The target is serine O-acetyltransferase from Halobacteriales, an enzyme of cysteine biosynthesis, and the sequence used may be a single domain of it.

Target sequence: MMIDRIITYPVQFLLNTIRWLFYGTYNSIVAQDVRFLFSSFCSQRLPLSTSFPHPVGVVISSDSPIGENVSILQNVTIGGNGDGIAPRIGDDVTIHSGAVVVGDIDIGDGAVIGANSVVLSDVPAGATVVGAPAHVVKEP

Starting binder, a nanobody of 115 residues: QVQLQESGGGLVQAGGSLRLSCAASGSISSKALTTWYRQAPGKQREWVATMLNDELAVYASSVEGRFTLSRDNAKNTVYLQMNSLKPEDTAVYYCNLKYRKKEYWGQGTQVTVSS

Folding the sequences together gives this model.
């Protein structure tokens, strides 16, 4: 499961650098890990408690509210539809590598999104989901 | 109020190609989330690919590199180009569209890949 991003990485670097100078969003991300500038995309201001254990290949919609203490691993896409509607990520959520979270959905507090899952529907708080499309494998 | 019409299915030999179309009736934002699913007889419905926006799509690992999504906004249509087809790709293919918490399904189009 791969997003077609190869041609965009040099452009992403320039855009992220410009955003760093003007928006303050990258101060919280870049202060934690400069690797984010070279390989990932997020133009919104994230809470300082946001963790990127491997800040490579991460794409986060500027329209997605992100809660506190969210952990986002490598190659995660949190994608909106560009109409101001995007996934809403609660507090204490862990999103494992390669997961794709898209659509007008709510990810409840404490949810765990399994690696390489494709989340197209709401995830209950505290639940663990896996698969494509994702389904609950552990209730809170 | 929104209706989806899949077309482009049929019978094809292994290694061949088909292009499926998902045409939406009515005025739907080009930002609606379009997903293809497929279901083979006796199996659960399987996710194939999702079009995030005009520049980004995600694919199931079983089809990546062989299937390509595209959109023609003037025709309000999303295409699934299926190349290098295998007998395992035989299924009814369904188009799904989500916008602002509303979900729409097509009736499906049959794809049959013979050896």
């Amino acid at each position: 499961m791969m997003i077609d991003r190869i041609i965009t990485y040099p452009v992403q670097f320039l855009l992220n650098t410009i955003r760093w100078l003007f928006y303050g969003t990258y101060n919280s991300i870049v202060a934690q890990d400069v690797r984010f500038l070279f390989s990932s995309f997020c133009s919104q201001r994230l809470p300082l408690s946001t963790s990127f254990p491997h800040p490579v290949g991460v794409v986060i919609s500027s329209d997605s509210p992100i809660g506190e203490n969210v952990s986002i691993l490598q190659n995660v896409t949190i994608g909106g539809n560009g109409d101001g509607i995007a996934p809403r990520i609660g507090d204490d959520v862990t999103i494992h590598s390669g997961a794709v979270v898209v659509g007008d959905i709510d990810i409840g507090d404490g949810a765990v999104i399994g690696a390489n899952s494709v989340v197209l529907s709401d995830v209950p708080a505290g639940a663990t989901v896996v698969g494509a499309p994702a389904h609950v494998v552990k209730e809170p | 109020q929104v209706q989806l019409q899949e077309s482009g299915g049929g019978l094809v030999q292994a290694g061949g190609s088909l292009r499926l179309s998902c045409a939406a009736s009515g005025s739907i934002s080009s930002k609606a989330l379009t997903t293809w699913y497929r279901q083979a007889p006796g199996k659960q419905r399987e996710w194939v690919a999702t079009m995030l926006n005009d520049e980004l799509a995600v694919y199931a690992s079983s089809v990546e590199g062989r299937f390509t999504l595209s959109r023609d906004n003037a025709k309000n249509t999303v295409y699934l180009q299926m190349n290098s087809l295998k007998p395992e790709d035989t299924a009814v293919y369904y188009c799904n569209l989500k916008y602002r918490k509303k979900e729409y399904w097509g009736q499906g189009t049959q794809v049959t890949v013979s050896s």

The site on the target includes strand residues T77, G79, V100 and V102, along with loop residues G80, N81, D83, I85, R88, D104 to D106, V118, L120 to D122, A132 and P133. Numbering runs sequentially along each chain and follows no antibody scheme. All structures and binding outcomes here are computed, and none comes from an assay. Each step mutates the parent sequence, meaning the best design so far.

Step 1. Binder E55, in CDR2, has no steady contact with the target. Predict the effect of E55D on complex formation.

Result: Complex formation is predicted to be essentially unaffected, and the parent stays. The shorter aspartate keeps the negative charge and also finds no partner.

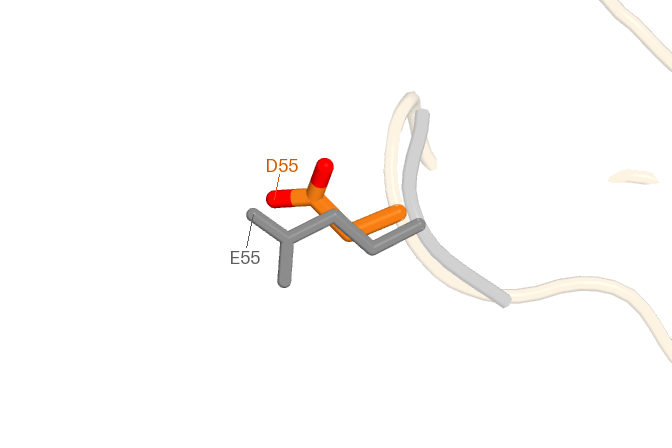
E55D, with no target residue near enough to draw; close-ups show the old side chain in gray, the new one in orange and target residues in blue. In every panel, a dashed line is a polar contact in that particular model; some don't hold up in repeat predictions, and the text doesn't count them.

Step 2. Binder Y59, also in CDR2, makes no lasting contact either. Would Y59I be preferred over the parent sequence?

Result: No, neither is predicted to bind better, so the parent stays. Isoleucine does not engage the target, and the aromatic ring appears dispensable.

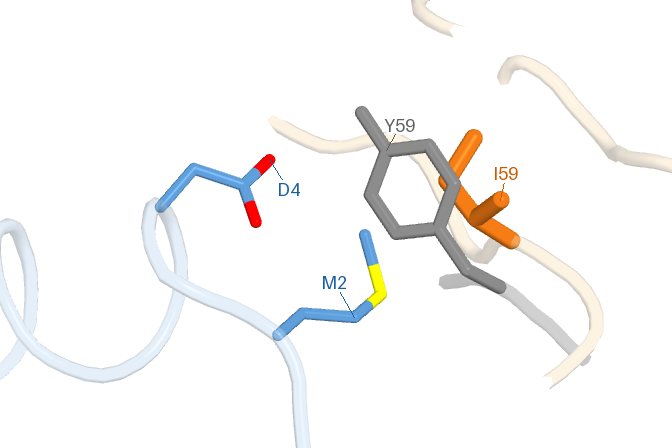
Y59I, with target M2 and D4.

Step 3. Binder S29, in CDR1, has no steady partner on the target. Is S29I bad news for binding?

Result: No, it is predicted to be good news, and S29I is carried forward. I29 makes no steady contact, and binder K31 loses its packing against target N81, so the contacts do not explain the gain. A branched side chain might influence the shape of the loop.

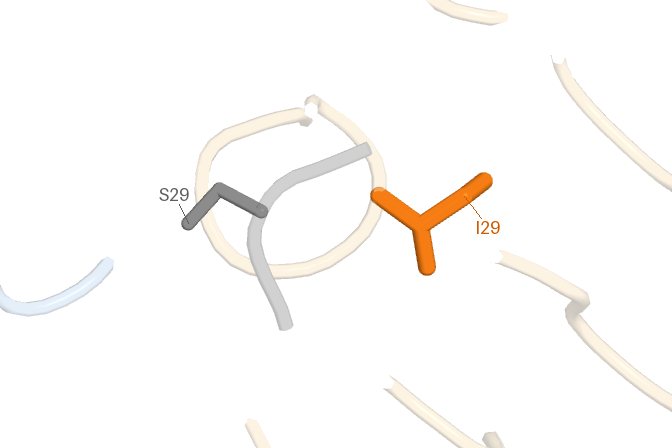
S29I, with no target residue near enough to draw.

Step 4. Binder A32, in CDR1, grazes target N81. Predict the effect of A32Y.

Result: Complex formation is predicted to be disfavoured, and the parent stays. Y32 holds no steady contact, and binder K98 loses its hydrogen bond to target S121. The large ring may shift the way the binder sits.

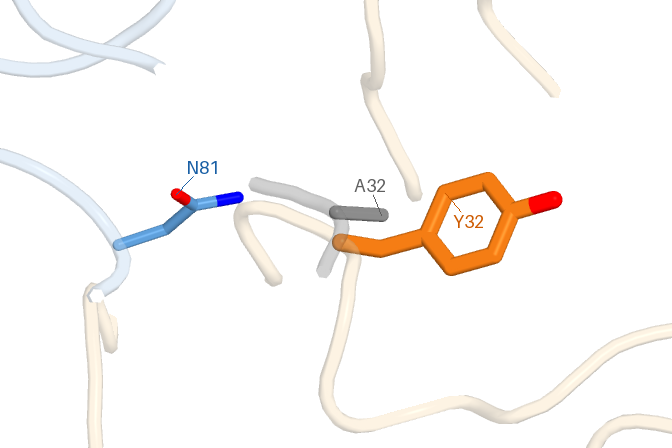
A32Y, with target N81.

Step 5. Binder K31 hydrogen-bonds through its backbone to target N81 and rests against D83. Binder A32 grazes target N81, T34 has no steady partner, and V58 lies against target V100. Would a variant with K31F, A32P, T34I and V58K be preferred?

Result: No, the parent is predicted to bind better and is kept. F31 only brushes target N81, without the hydrogen bond, while P32 and I34 make no steady contact. K58 lies against target V118, putting a charged residue on a nonpolar patch. Either change in contacts could be costly, but no mutation is isolated.

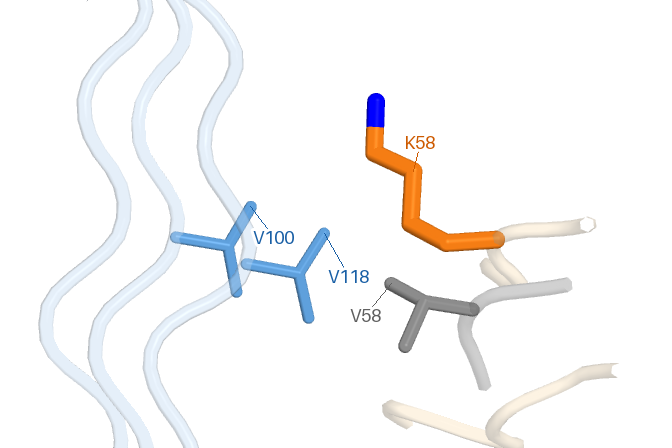
V58K, with target V100 and V118.

Step 6. Binder R100, in CDR3, leans on target I85. Is R100A bad news for binding?

Result: It is predicted to be neither good nor bad, and the parent stays. A100 just reaches target D104, while binder L52 gains contact with target G79 and G80. The arginine seems to add little, or the new packing offsets its loss.

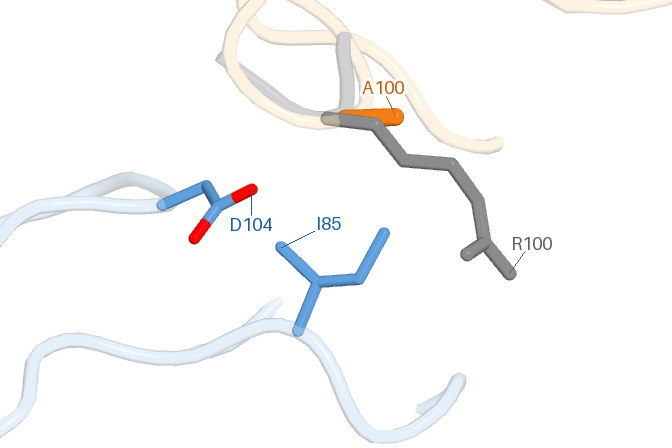
R100A, with target I85 and D104.

Step 7. Binder L52, in CDR2, sits against target V102. Predict the effect of L52R.

Result: Complex formation is predicted to be strongly disfavoured, and the parent stays. The variant has no reliable modelled pose. Arginine would probably bury a charge among the target's glycines and nonpolar side chains, with little to compensate it.

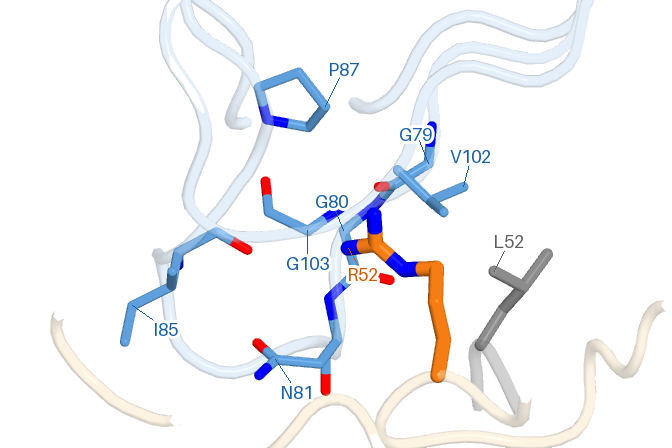
L52R laid onto the parent's pose, with target residues including G79, G80, N81, I85 and V102.

Step 8. Binder L33 contacts target V102, while N53 and L56 lightly touch target G80 and T77, respectively. Binder K101 lies against target D104, with hydrogen bonds involving the backbone of each. It also forms salt bridges to target D106 and D122, near the like charge of R88. Would a variant with L33F, N53T, L56S and K101M be preferred?

Result: No, the parent is predicted to bind far better and is kept. The variant cannot be placed with confidence. Methionine cannot form the lysine's salt bridges, which makes K101M a plausible cause, though the other mutations may contribute.

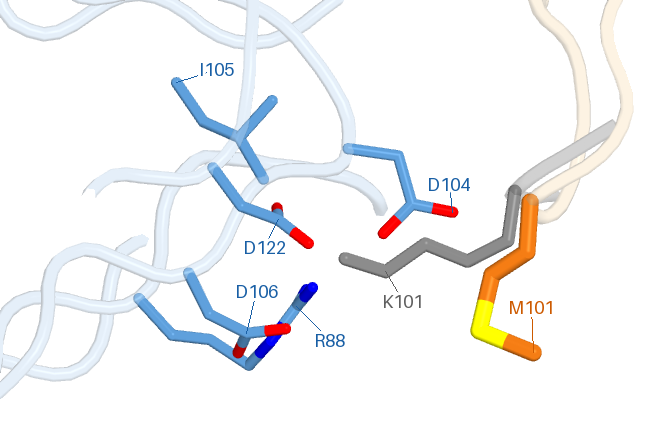
K101M laid onto the parent's pose, with target R88, D104, I105, D106 and D122.

Step 9. Binder T50 rests on target L120, and L56 grazes target T77. Binder Y99 brushes target D83 and I85, and R100 leans on that same I85. Are T50L, L56P, Y99H and R100Y together bad news?

Result: Yes, they are predicted to be very bad news, and the parent stays. No dependable pose emerges. Leucine might crowd target L120, or proline might distort CDR2, but the effects cannot be separated.

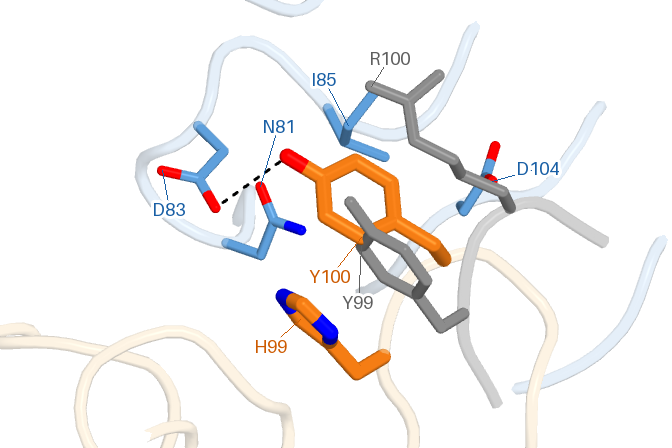
R100Y and Y99H, with target N81, D83, I85 and D104.

Step 10. Binder R100 still lies against target I85. Predict the effect of R100N.

Result: Complex formation is predicted to be about the same, so the parent stays. N100 skims target D104, and binder L52 gains contact with target G79, G80 and N81. As with alanine, the position appears to need neither length nor charge.

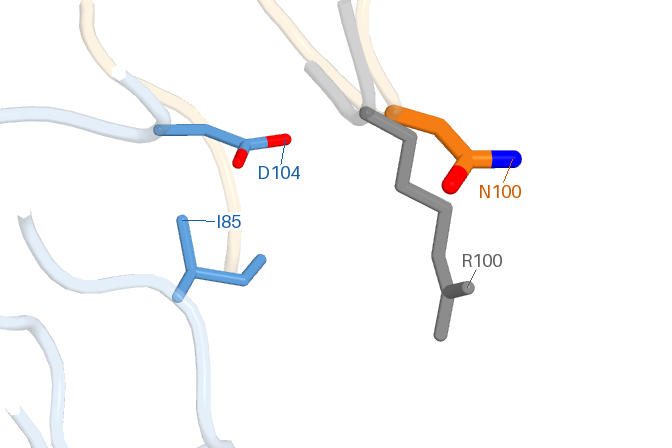
R100N, with target I85 and D104.

Step 11. Binder L52 contacts target V102 in the parent sequence. Would L52F be preferred?

Result: Yes, it is predicted to bind better, and L52F is carried forward. The ring spreads over target G80, N81, I85 and G103. Binder L33 now reaches target G103, and binder N53 meets target N81 and hydrogen-bonds to the backbone of G80. The backbones of binder K31 and K101 lose their hydrogen bonds to target N81 and D104, respectively. Glycines leave backbone exposed, which probably suits a flat, uncharged ring much better than arginine.

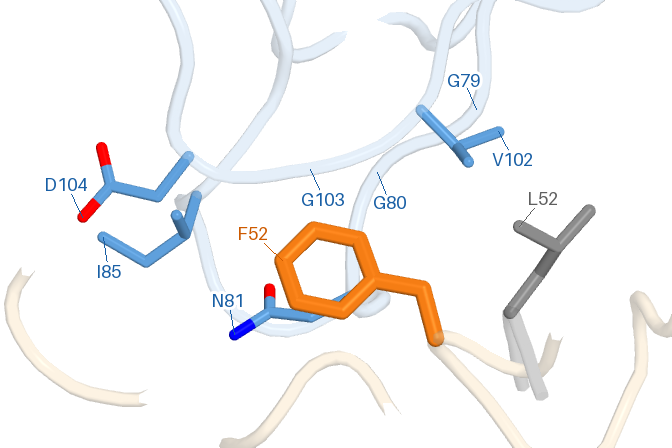
L52F, with target residues including G80, N81, I85, V102 and G103.

Step 12. Binder L33 touches target V102, G103 and L120, and F52 covers target G80, N81, I85 and G103. Binder N53 bonds to the target's G80 backbone and touches N81, while V58 meets target V100. Are L33N, F52L, N53D and V58P together bad news?

Result: Yes, predicted binding is far worse, and the parent stays. The variant finds no convincing pose. Earlier designs dock with L52, so that reversal alone is an unlikely explanation. A polar residue at 33, an added charge at 53 or a backbone constraint at 58 could each disturb the interface.

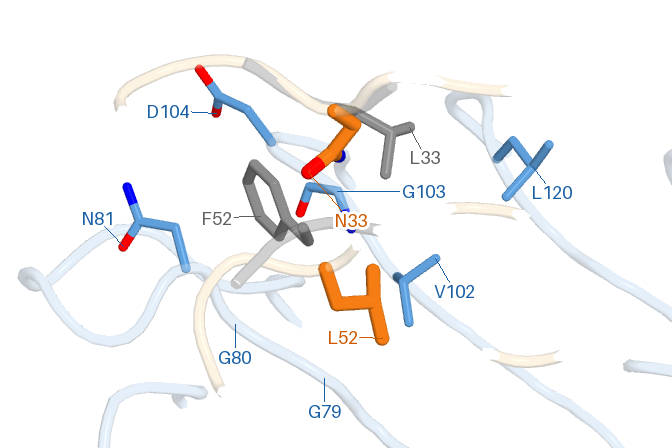
F52L and L33N laid onto the parent's pose, with target residues including G80, N81, V102, G103 and L120.

Step 13. Binder L56, in CDR2, now rests against target T77. Predict the effect of L56I.

Result: Complex formation is predicted to be little changed, and the parent stays. I56 keeps the contact, as suits a nonpolar residue of the same size. Binder K31 regains its backbone bond to target N81, and F52 reaches target G79 and V102, without evident benefit.

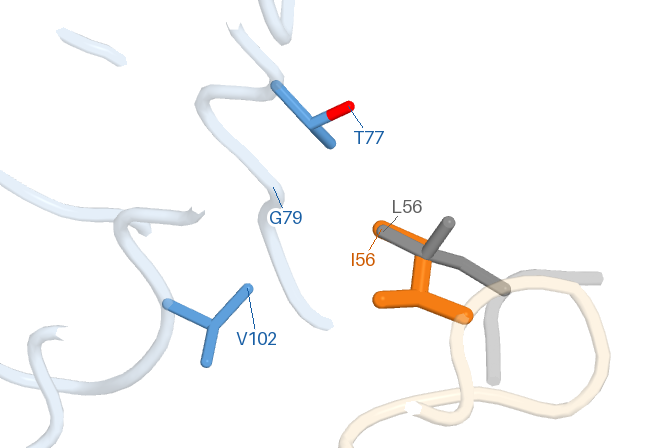
L56I, with target T77, G79 and V102.

Step 14. Binder K98, in CDR3, hydrogen-bonds to target S121 and to the backbone of target L120. Would K98Q be preferred?

Result: No, the parent is predicted to bind better and is kept. Q98 loses these bonds and only grazes target L120, while binder F52 trades contact with target I85 for V102. Glutamine is shorter and neutral, and probably cannot match lysine's reach as a hydrogen-bond donor.

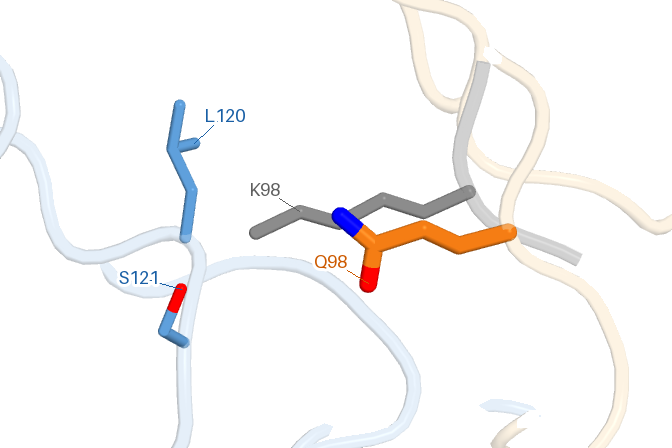
K98Q, with target L120 and S121.

Step 15. Binder I28 and A57 have no steady partners. Binder F52 covers target G80, N81, I85 and G103, and L56 rests on target T77. Are I28V, F52L, L56I and A57L together bad news?

Result: No, they are predicted to be good news, and all four are carried forward. L52 lies across target G79, G80, N81 and V102, and I56 stays on target T77. V28 and L57 make no steady contact. Binder L33 loses target G103, and binder N53 loses its G80 hydrogen bond and N81 contact. These contacts do not readily explain the gain. L56I alone makes little difference in step 13, and the other mutations are not isolated here.

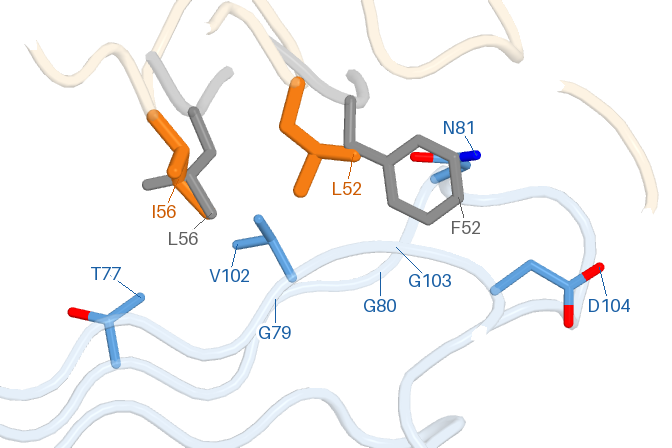
F52L and L56I, with target residues including T77, G79, G80, N81 and V102.

Step 16. Binder K31 bonds through its backbone to target N81, and E55 has no steady partner. Binder K98 hydrogen-bonds to target L120 and S121, and R100 leans on target I85. Predict the combined effect of K31F, E55V, K98R and R100K.

Result: Complex formation is predicted to be disfavoured, and the parent stays. F31 keeps the backbone bond and adds contact with target G82 and D83. R98 preserves the lysine's hydrogen bonds, V55 remains unengaged, and K100 brushes target I85 and D104. The contacts offer no clear cause. K31F also appears in the variant of step 5, but is never tested alone.

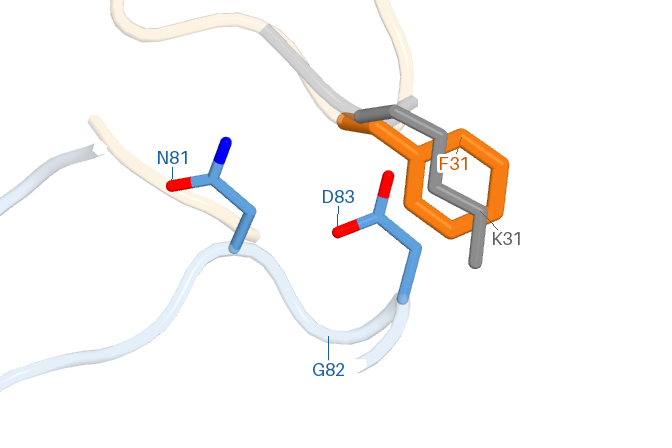
K31F, with target N81, G82 and D83.

Step 17. Binder T50, in CDR2, sits against target L120. Would T50W be preferred over the parent sequence?

Result: No, the parent is predicted to bind far better and is kept. No trustworthy pose is found for the variant. Tryptophan probably cannot fit the space threonine occupies, an inference also consistent with the outcome of the T50L-containing variant in step 9.

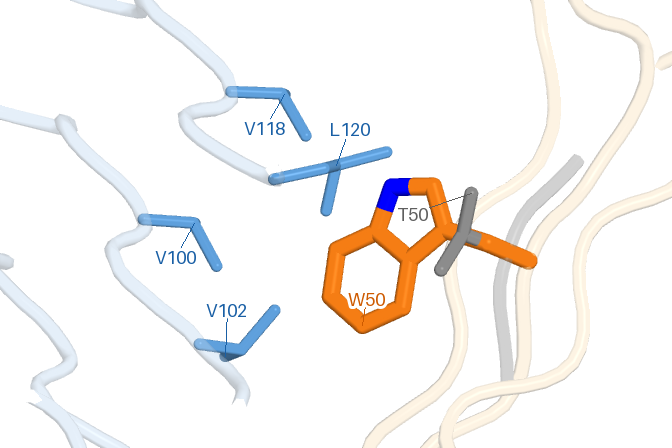
T50W, with target V100, V102, V118 and L120.

The best design overall comes from step 15. It differs from the start by I28V, S29I, L56I and A57L, with position 52 back to leucine. It is predicted to bind far better than the start, and its interface is modelled with confidence.

Final sequence: QVQLQESGGGLVQAGGSLRLSCAASGSVISKALTTWYRQAPGKQREWVATMLNDEILVYASSVEGRFTLSRDNAKNTVYLQMNSLKPEDTAVYYCNLKYRKKEYWGQGTQVTVSS

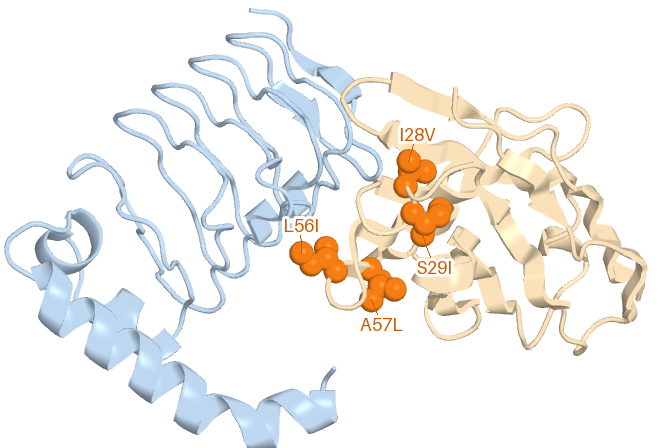
The final complex, with the target in pale blue, the binder in pale orange and side chains that differ from the start as orange spheres.

For this target, the predictions favour a nonpolar core with polar anchors in CDR3. In the core, binder L33 meets target V102 and L120, framework W47 meets V118, A132 and P133, and V58 meets V100 and V118. Binder position 50 appears to need a small side chain against target L120. Position 52 suits leucine or phenylalanine over the target's G80 and N81 loop, and position 56 accepts leucine or isoleucine against T77.

Among the polar contacts, the predictions favour a long hydrogen-bond donor at binder 98 for target L120 and S121. Binder K101 supplies a positive charge for target D106 and D122, and the K31 backbone bonds to target N81, though neither role is tested in isolation. Binder positions 55, 59 and 100 tolerate the single mutations tried, while isoleucine at 29 improves predicted binding without steady contact. The changes to avoid, on these predictions, are tyrosine at 32, tryptophan at 50, arginine at 52 and glutamine at 98.